# Fitting a minibinder to a CoA-binding domain

This site posed a mixed chemical problem: loops rich in charged side chains and exposed backbone lay beside hydrophobic surface. A binder had to cover the greasy part while giving the polar groups partners in place of water. The target was a CoA-binding domain-containing protein from Pseudomonadota, possibly just one domain of it.

Target sequence: MPLTNDKDIADVLRSVKTIALLGASHKPQRPSYQVMAFLLEHGYTVIPVNPALAGTQLQGQLVYASLEAIPQSIDMVDVFRNASFLPAIVEKTLQKAIGIIWTQLDVVDEAAGTHAENNGVKIIMDRCPAIEWPRLRQLGLL

Starting minibinder, 65 residues: VADDDDNPDEDNPETPQGMRWEVAMRYMARVRALERGDEPLAEAYDAYERALERELEALERRLAQ

Computed backbone of the complex, before any changes:
Amino acid sequence: MPLTNDKDIADVLRSVKTIALLGASHKPQRPSYQVMAFLLEHGYTVIPVNPALAGTQLQGQLVYASLEAIPQSIDMVDVFRNASFLPAIVEKTLQKAIGIIWTQLDVVDEAAGTHAENNGVKIIMDRCPAIEWPRLRQLGLL
Amino acid sequence: VADDDDNPDEDNPETPQGMRWEVAMRYMARVRALERGDEPLAEAYDAYERALERELEALERRLAQ
């Protein structure tokens, strides 16, 4: 089951350092652009992934073509991609031994989430760190 | 032709995903205004956020029928 407990979500946000952001965008009005800016502003290392932007700079970060092209270790995958990509994203996450998947608003595939959890990957689904971080801080959990 | 956006509903407020992001974006703007001490701006975003939440609830209810 995806993590829904406030303490568990706060623990994830406290513990992760390097985040691969799948579905990054160079358009400032897109949620992925604004959430990337939020994460960078709050001290996370963010590695943007978008095949169409690969090799360019996005908010000062080199864009990679794929998750598997990233040479650094990754603590969490943050997913803006269409939910139809979640099964493949789960498989690639397992192949890179990444421990956490966070899917953004309406990026939902319950079966893909179950598969990830059955293989030891923590899932946060249908949430946004830019919402959860201030909310959990106000509750005294961050 | 580059496929840069495989989630086109994210910025379409006529969809549940797009409307949820409209709410989220106003929430994030309100938080930033509060962090800067700009209470009038934070209040404006709060009012807008609440109005959008009511619209989202109405939209979701209609689509669930």

Nothing was measured: the structures were predicted, and each change was judged by a computed score for the interface.

The starting binder used its N-terminal loop and first helix. The acidic loop lay against target Arg30, Arg81 and Asn82. On the helix, Trp21 sat among target Pro31, Val35, Phe80, Gln104, Leu105 and Cys128, while Arg20 paired with target Asp106 and Asp126. Each step below compared a binder variant with the parent, meaning the best design up to that point.

## Step 1: Gln17 to Arg, Trp21 to Arg, Tyr27 to Ile

These three helix changes brought a large predicted loss, and the parent stayed. The variant could not be placed reliably. In the parent, Gln17 and Tyr27 hydrogen-bonded to the backbone of target Leu105 and Ile131, respectively, and Trp21 occupied a mostly nonpolar patch. Putting a charge there was plausibly costly, although the three effects could not be separated.

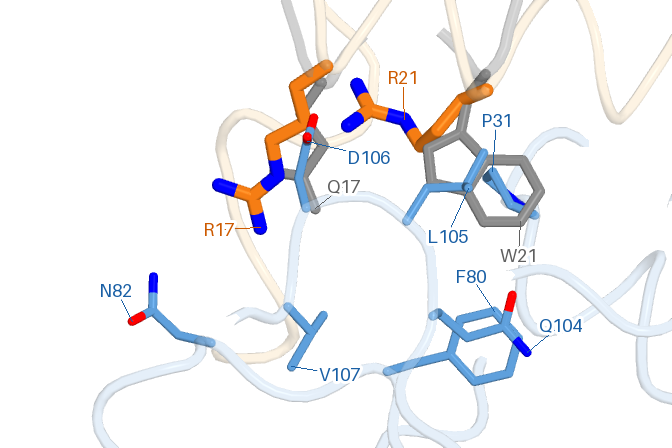
Trp21 to Arg and Gln17 to Arg near target Pro31, Phe80, Leu105 and Asp106, with old side chains gray, new ones orange and target residues blue. Here and below, any dashes link polar atoms that lie close in one sampled model; the text follows the consensus of the predictions, so the two can differ.

## Step 2: Asp6 to Tyr

Tyrosine at loop position 6 was predicted to be harmful and was dropped. Asp6 had formed a salt bridge with target Arg81, rested against Phe85 and hydrogen-bonded with Asn82. Tyrosine turned to target Arg30 instead, and binder Asn7 lost its bond to the target Phe80 backbone. Binder Asp5 took over the Arg81 pairing, apparently without making up the difference.

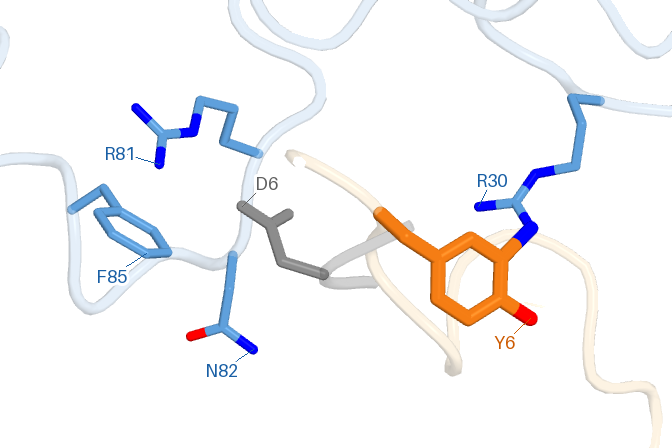
Asp6 to Tyr, with target Arg30, Arg81, Asn82 and Phe85.

## Step 3: Met25 to Phe

Phenylalanine at helix position 25 gave a large predicted gain and entered the parent. Methionine had touched target Gln34, and the ring lay against both Gln34 and Pro31. As the only change, it earned the credit. A hydrophobic side chain less flexible than methionine may have settled more readily against this target helix.

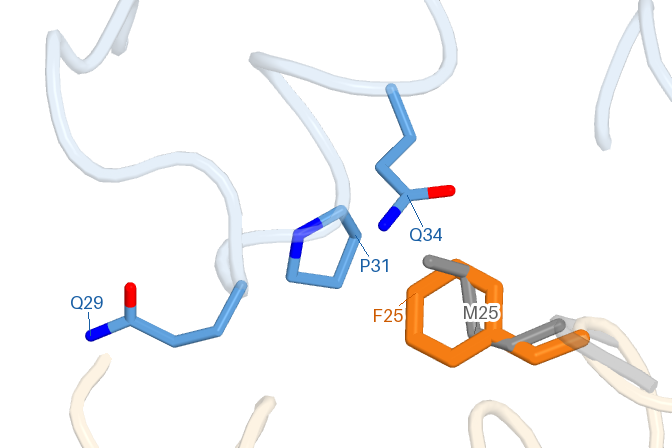
Met25 to Phe beside target Gln29, Pro31 and Gln34.

## Step 4: Ala2 to Ser, Asp11 to His, Arg26 to Ala

This combination was predicted to be harmless, but offered no advantage and was not kept. His11 stayed against target Arg30 without aspartate's salt bridge. Ser2 only grazed the target, and helix position 26 had no lasting contact in either form. Binder Asn7 and Gln17 lost hydrogen bonds, perhaps partly offset by a new one from binder Glu35 to target His42.

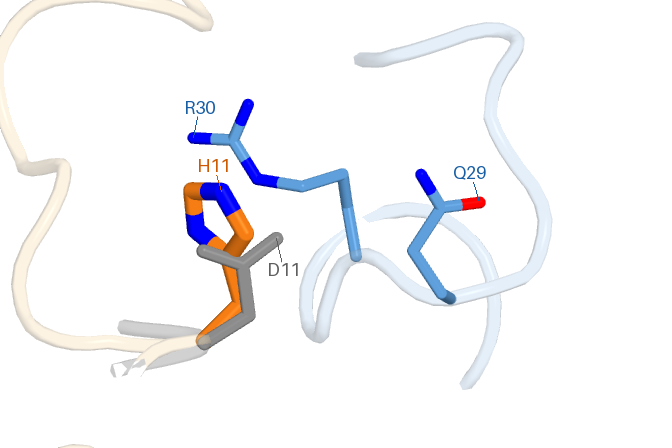
Asp11 to His, with target Gln29 and Arg30.

## Step 5: Glu10 to Ala, Asp11 to Asn, Phe25 to Leu

The variant was inferior by the score and was set aside. Both loop acids had formed salt bridges with target Arg30, whereas Ala10 hardly reached it and Asn11 held no stable contact. Leu25 still met target Pro31 and Gln34. Binder Asp6 and Asn7 also lost contacts, so a loosened loop seemed the likelier cause.

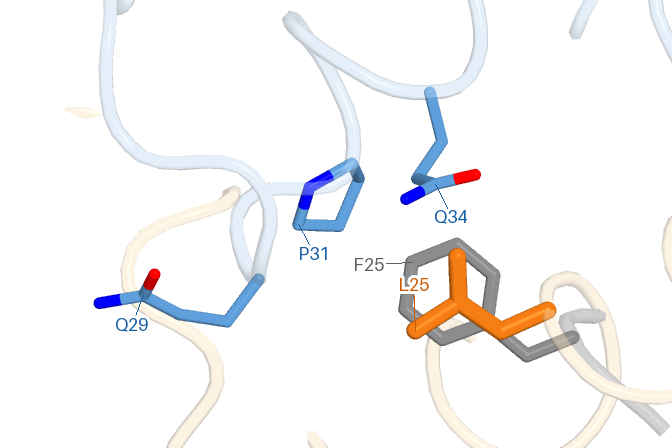
Phe25 to Leu near target Gln29, Pro31 and Gln34.

## Step 6: Asp5 to Leu, Glu10 to Leu, Arg20 to Lys

A large predicted loss followed these changes, leaving the parent in place. No dependable complex emerged. Asp5 had only brushed target Lys27, but Glu10 had paired with target Arg30, and Arg20 with target Asp106 and Asp126. Lysine retained the charge without arginine's broad hydrogen-bonding group, which may have mattered alongside the greasier loop.

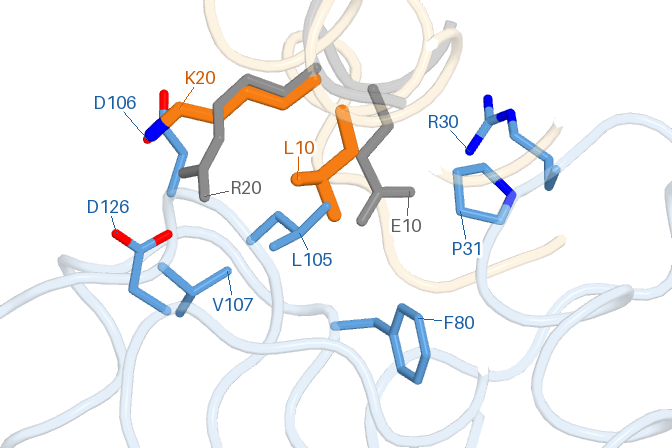
Arg20 to Lys and Glu10 to Leu, with target Arg30, Asp106 and Asp126.

## Step 7: Glu10 to Ala, Pro16 to Val, Arg26 to Pro

Together these were predicted to be very harmful, and none was retained. The binder adopted a different pose, with Ala10 lacking glutamate's contacts to target Arg30 and Pro31. Positions 16 and 26 had contributed little direct contact. Proline cannot donate a backbone hydrogen bond, however, so at position 26 it may have distorted the binding helix.

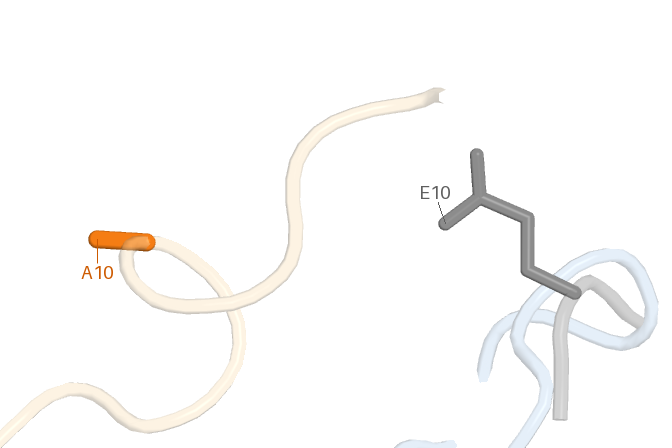
Glu10 to Ala, with the old binder laid onto the new pose.

## Step 8: Asn7 to Asp

Aspartate at loop position 7 produced a predicted loss and was discarded. The residue's backbone bond to target Arg30 survived, but its hydrogen bond to the target Phe80 backbone and its packing against Asn82 disappeared. The two side chains are similar in shape, so the probable explanation was that asparagine's amide could donate a hydrogen bond and the carboxylate could not.

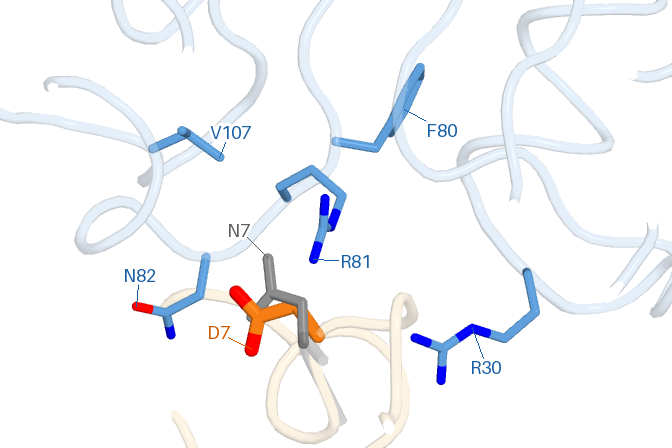
Asn7 to Asp among target Arg30, Phe80, Arg81 and Asn82.

## Step 9: Ala2 to Ser, Asp11 to Asn, Arg26 to Ala

This set was superior by the score, and all three changes joined Phe25 in the parent. Asn11 exchanged the salt bridge to target Arg30 for hydrogen bonds to Arg30 and the Gln29 backbone. Ser2 bonded to target Asn50, while Ala26 stayed out of contact.

The variant differed from that of step 4 only at position 11, so asparagine was favored over histidine in this setting, perhaps because its amide could serve both target residues at once.

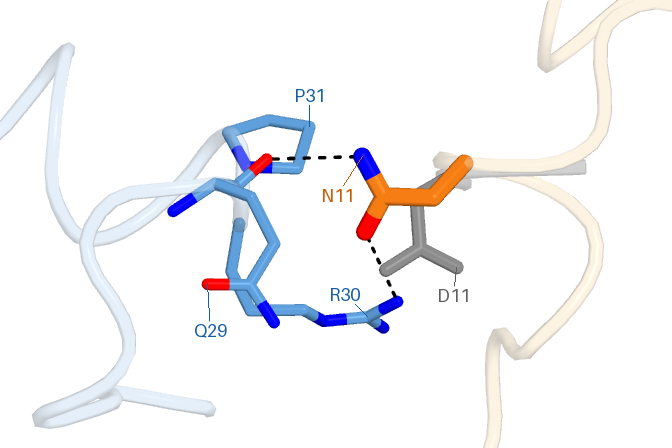
Asp11 to Asn beside target Gln29, Arg30 and Pro31.

## Step 10: Asp3 to Gln, Glu10 to Gln, Gln17 to Met

These changes were predicted to be helpful and were all carried forward. Gln3 remained against target Asn50, Pro51 and Arg81, although its salt bridge and backbone bond to Arg81 were gone. Gln10 replaced the ion pair with target Arg30 by a hydrogen bond and added another to the Phe80 backbone. On the helix, Met17 kept contact with target Asp106 but lost the bond to Leu105.

The gain came despite two lost salt bridges. Gln10's new backbone partner may have contributed, but no change was isolated.

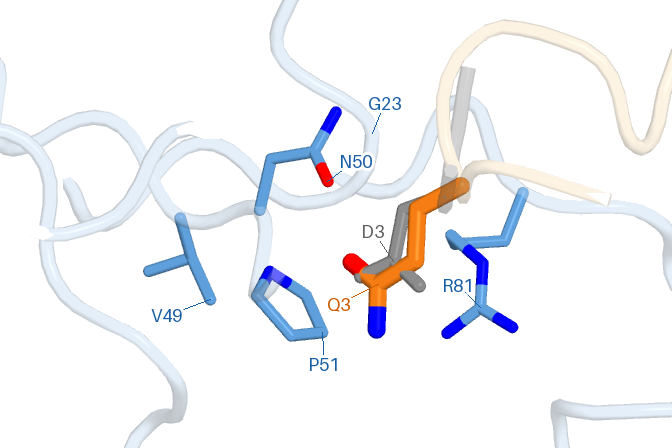
Asp3 to Gln, with target Asn50, Pro51 and Arg81.

## Step 11: Asn7 to Asp, Met17 to Lys, Phe25 to Leu

By the score, this trio was far inferior, so the parent stood. Asp7 lost asparagine's hydrogen bonds and merely skimmed target Asn82. Lys17 touched target Asp106 without the earlier backbone bond, and Leu25 reached only target Gln34. Binder Gln10 and Tyr27 also lost bonds to the target backbone. Step 8 made Asp7 a suspect, though not necessarily the only one.

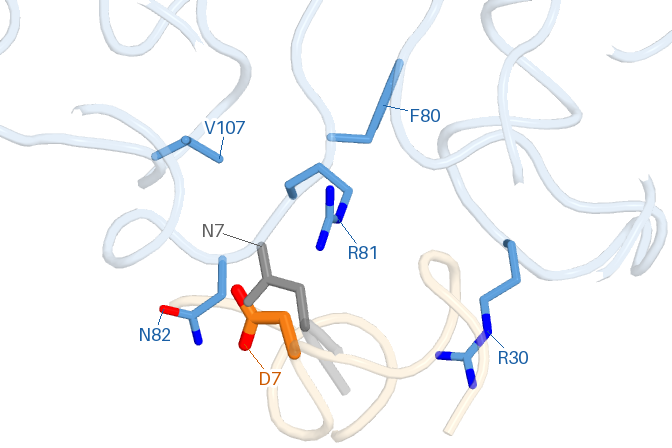
Asn7 to Asp near target Arg30, Phe80, Arg81 and Asn82.

## Step 12: Asp6 to Tyr, Pro8 to Tyr, Trp21 to Thr

The result was a large predicted loss, and the variant was dropped. Its position on the target was too uncertain to interpret. Pro8 had scarcely met target Arg30, but Asp6 had held Arg81 and Asn82, and threonine was much too small to cover Trp21's patch. Both loop and helix had probably lost an anchor.

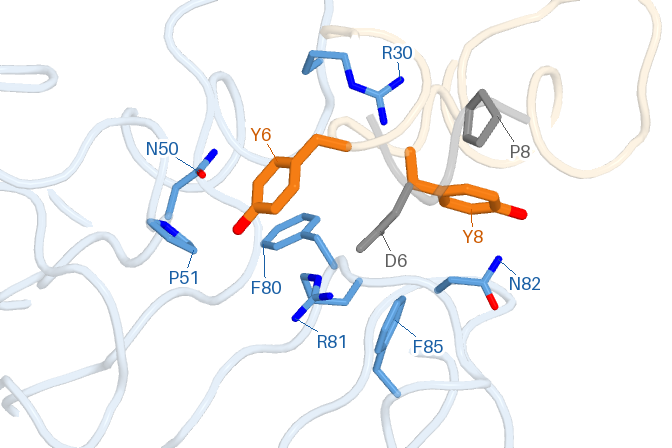
Asp6 to Tyr and Pro8 to Tyr, with the variant laid onto the parent's pose near target Arg30, Arg81 and Phe85.

## Step 13: Gln10 to Ala, Asn11 to Asp, Met17 to Gln

This combination was predicted to be strongly harmful and went no further. Ala10 still touched target Pro31 but lost the bonds to Arg30 and Phe80. Asp11 regained the target Arg30 salt bridge while giving up the Gln29 backbone bond, and Gln17 simply leaned on target Asp106. Binder Ser2 also released target Asn50. One restored ion pair apparently could not replace this hydrogen-bond network.

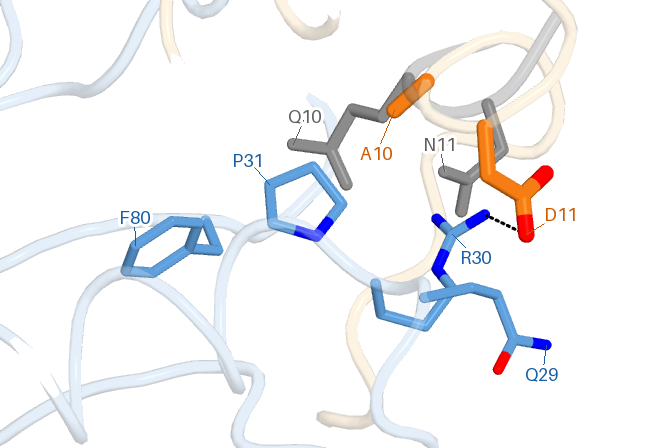
Asn11 to Asp and Gln10 to Ala, with target Gln29, Arg30, Pro31 and Phe80.

## Step 14: Asp6 to Leu, Arg20 to Tyr, Ala24 to Met

The predicted loss from these changes was large, and the parent remained. No trustworthy pose was obtained. Leu6 and Tyr20 lacked the charges that had paired with target Arg81, Asp106 and Asp126. Methionine may also have crowded the spot where Ala24 met target Ile131.

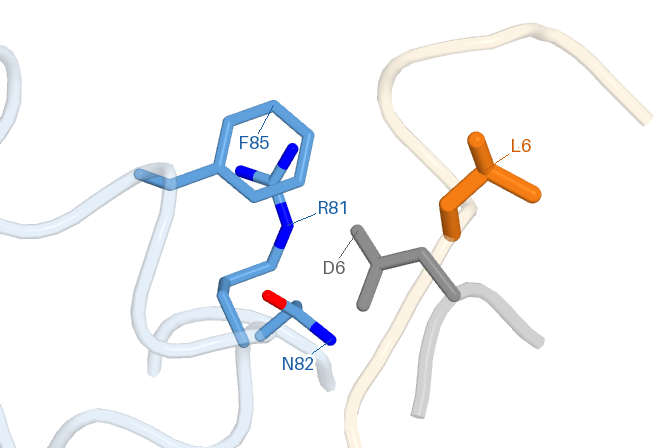
Asp6 to Leu beside target Arg81, Asn82 and Phe85.

## Step 15: Gln3 to Asp, Asn7 to Asp, Asn11 to Leu

Replacing these three loop amides was predicted to be harmful, so the parent kept them. Asp3 recovered its salt bridge with target Arg81. Asp7 bonded to target Asn82 instead of Arg30 and Phe80, and Leu11 lay against target Gln29 and Arg30 without hydrogen bonds. Binder Gln10 lost both of its bonds too, suggesting that the loop's contacts depended on one another.

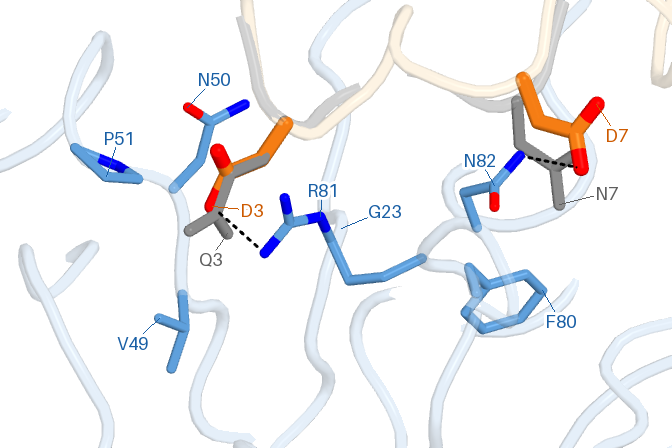
Gln3 to Asp and Asn7 to Asp, with target Pro51, Phe80, Arg81 and Asn82.

## Step 16: Phe25 to Leu

On its own, leucine at position 25 was predicted to be harmless, roughly matching the parent, which kept phenylalanine. Leucine held target Gln34 but lost Pro31. Meanwhile binder Met28 reached target Val35, and binder Arg32 bonded to the target Gln34 backbone, possibly compensating. Neither an aromatic ring nor its Pro31 contact appeared essential here.

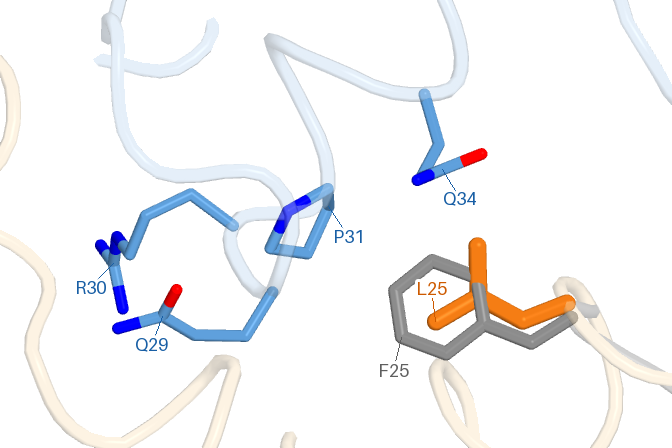
Phe25 to Leu, with target Gln29, Arg30, Pro31 and Gln34.

## The resulting design and the target's preferences

The best design was the parent from step 10, far superior to the start by the score and with a confidently predicted interface. It carried Ser2, Gln3, Gln10, Asn11, Met17, Phe25 and Ala26.

Final sequence: VSQDDDNPDQNNPETPMGMRWEVAFAYMARVRALERGDEPLAEAYDAYERALERELEALERRLAQ

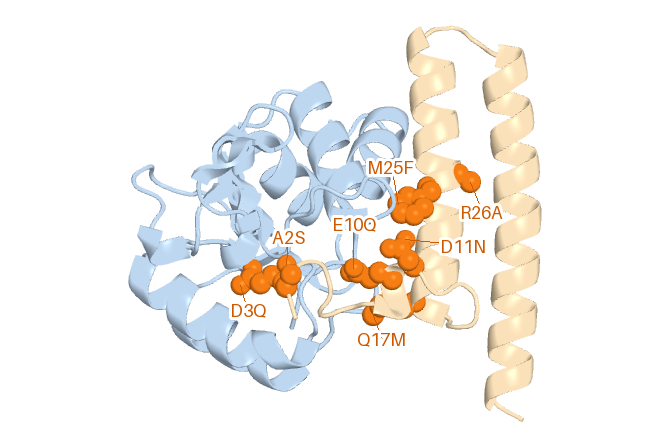
The whole final complex, with the target pale blue, the binder pale orange and side chains that differ from the start as orange spheres.

In the binder's loop, the predictions favored Asp6 against target Arg81, followed by amides at positions 7, 10 and 11 that could bond to the target backbone at Phe80 and Gln29. Single changes supported Asp6 and Asn7, while the evidence for Gln10 and Asn11 came from combinations.

On the helix, they favored phenylalanine at position 25 beside target Gln34, with leucine about as good in the final background. The best design also kept Trp21 on the nonpolar patch, Arg20 against target Asp106 and Asp126, and Ala24 and Tyr27 against target Ile131. Those four were changed only in groups, all heavy predicted losses, so their separate importance remained an inference.

The predictions argued against variants that put a charged or small residue at position 21, proline in mid-helix, or hydrophobic side chains in place of the loop's polar contacts. They also cautioned against choosing an acid merely because a target arginine lay nearby, especially where an amide was already bonded to the target's backbone.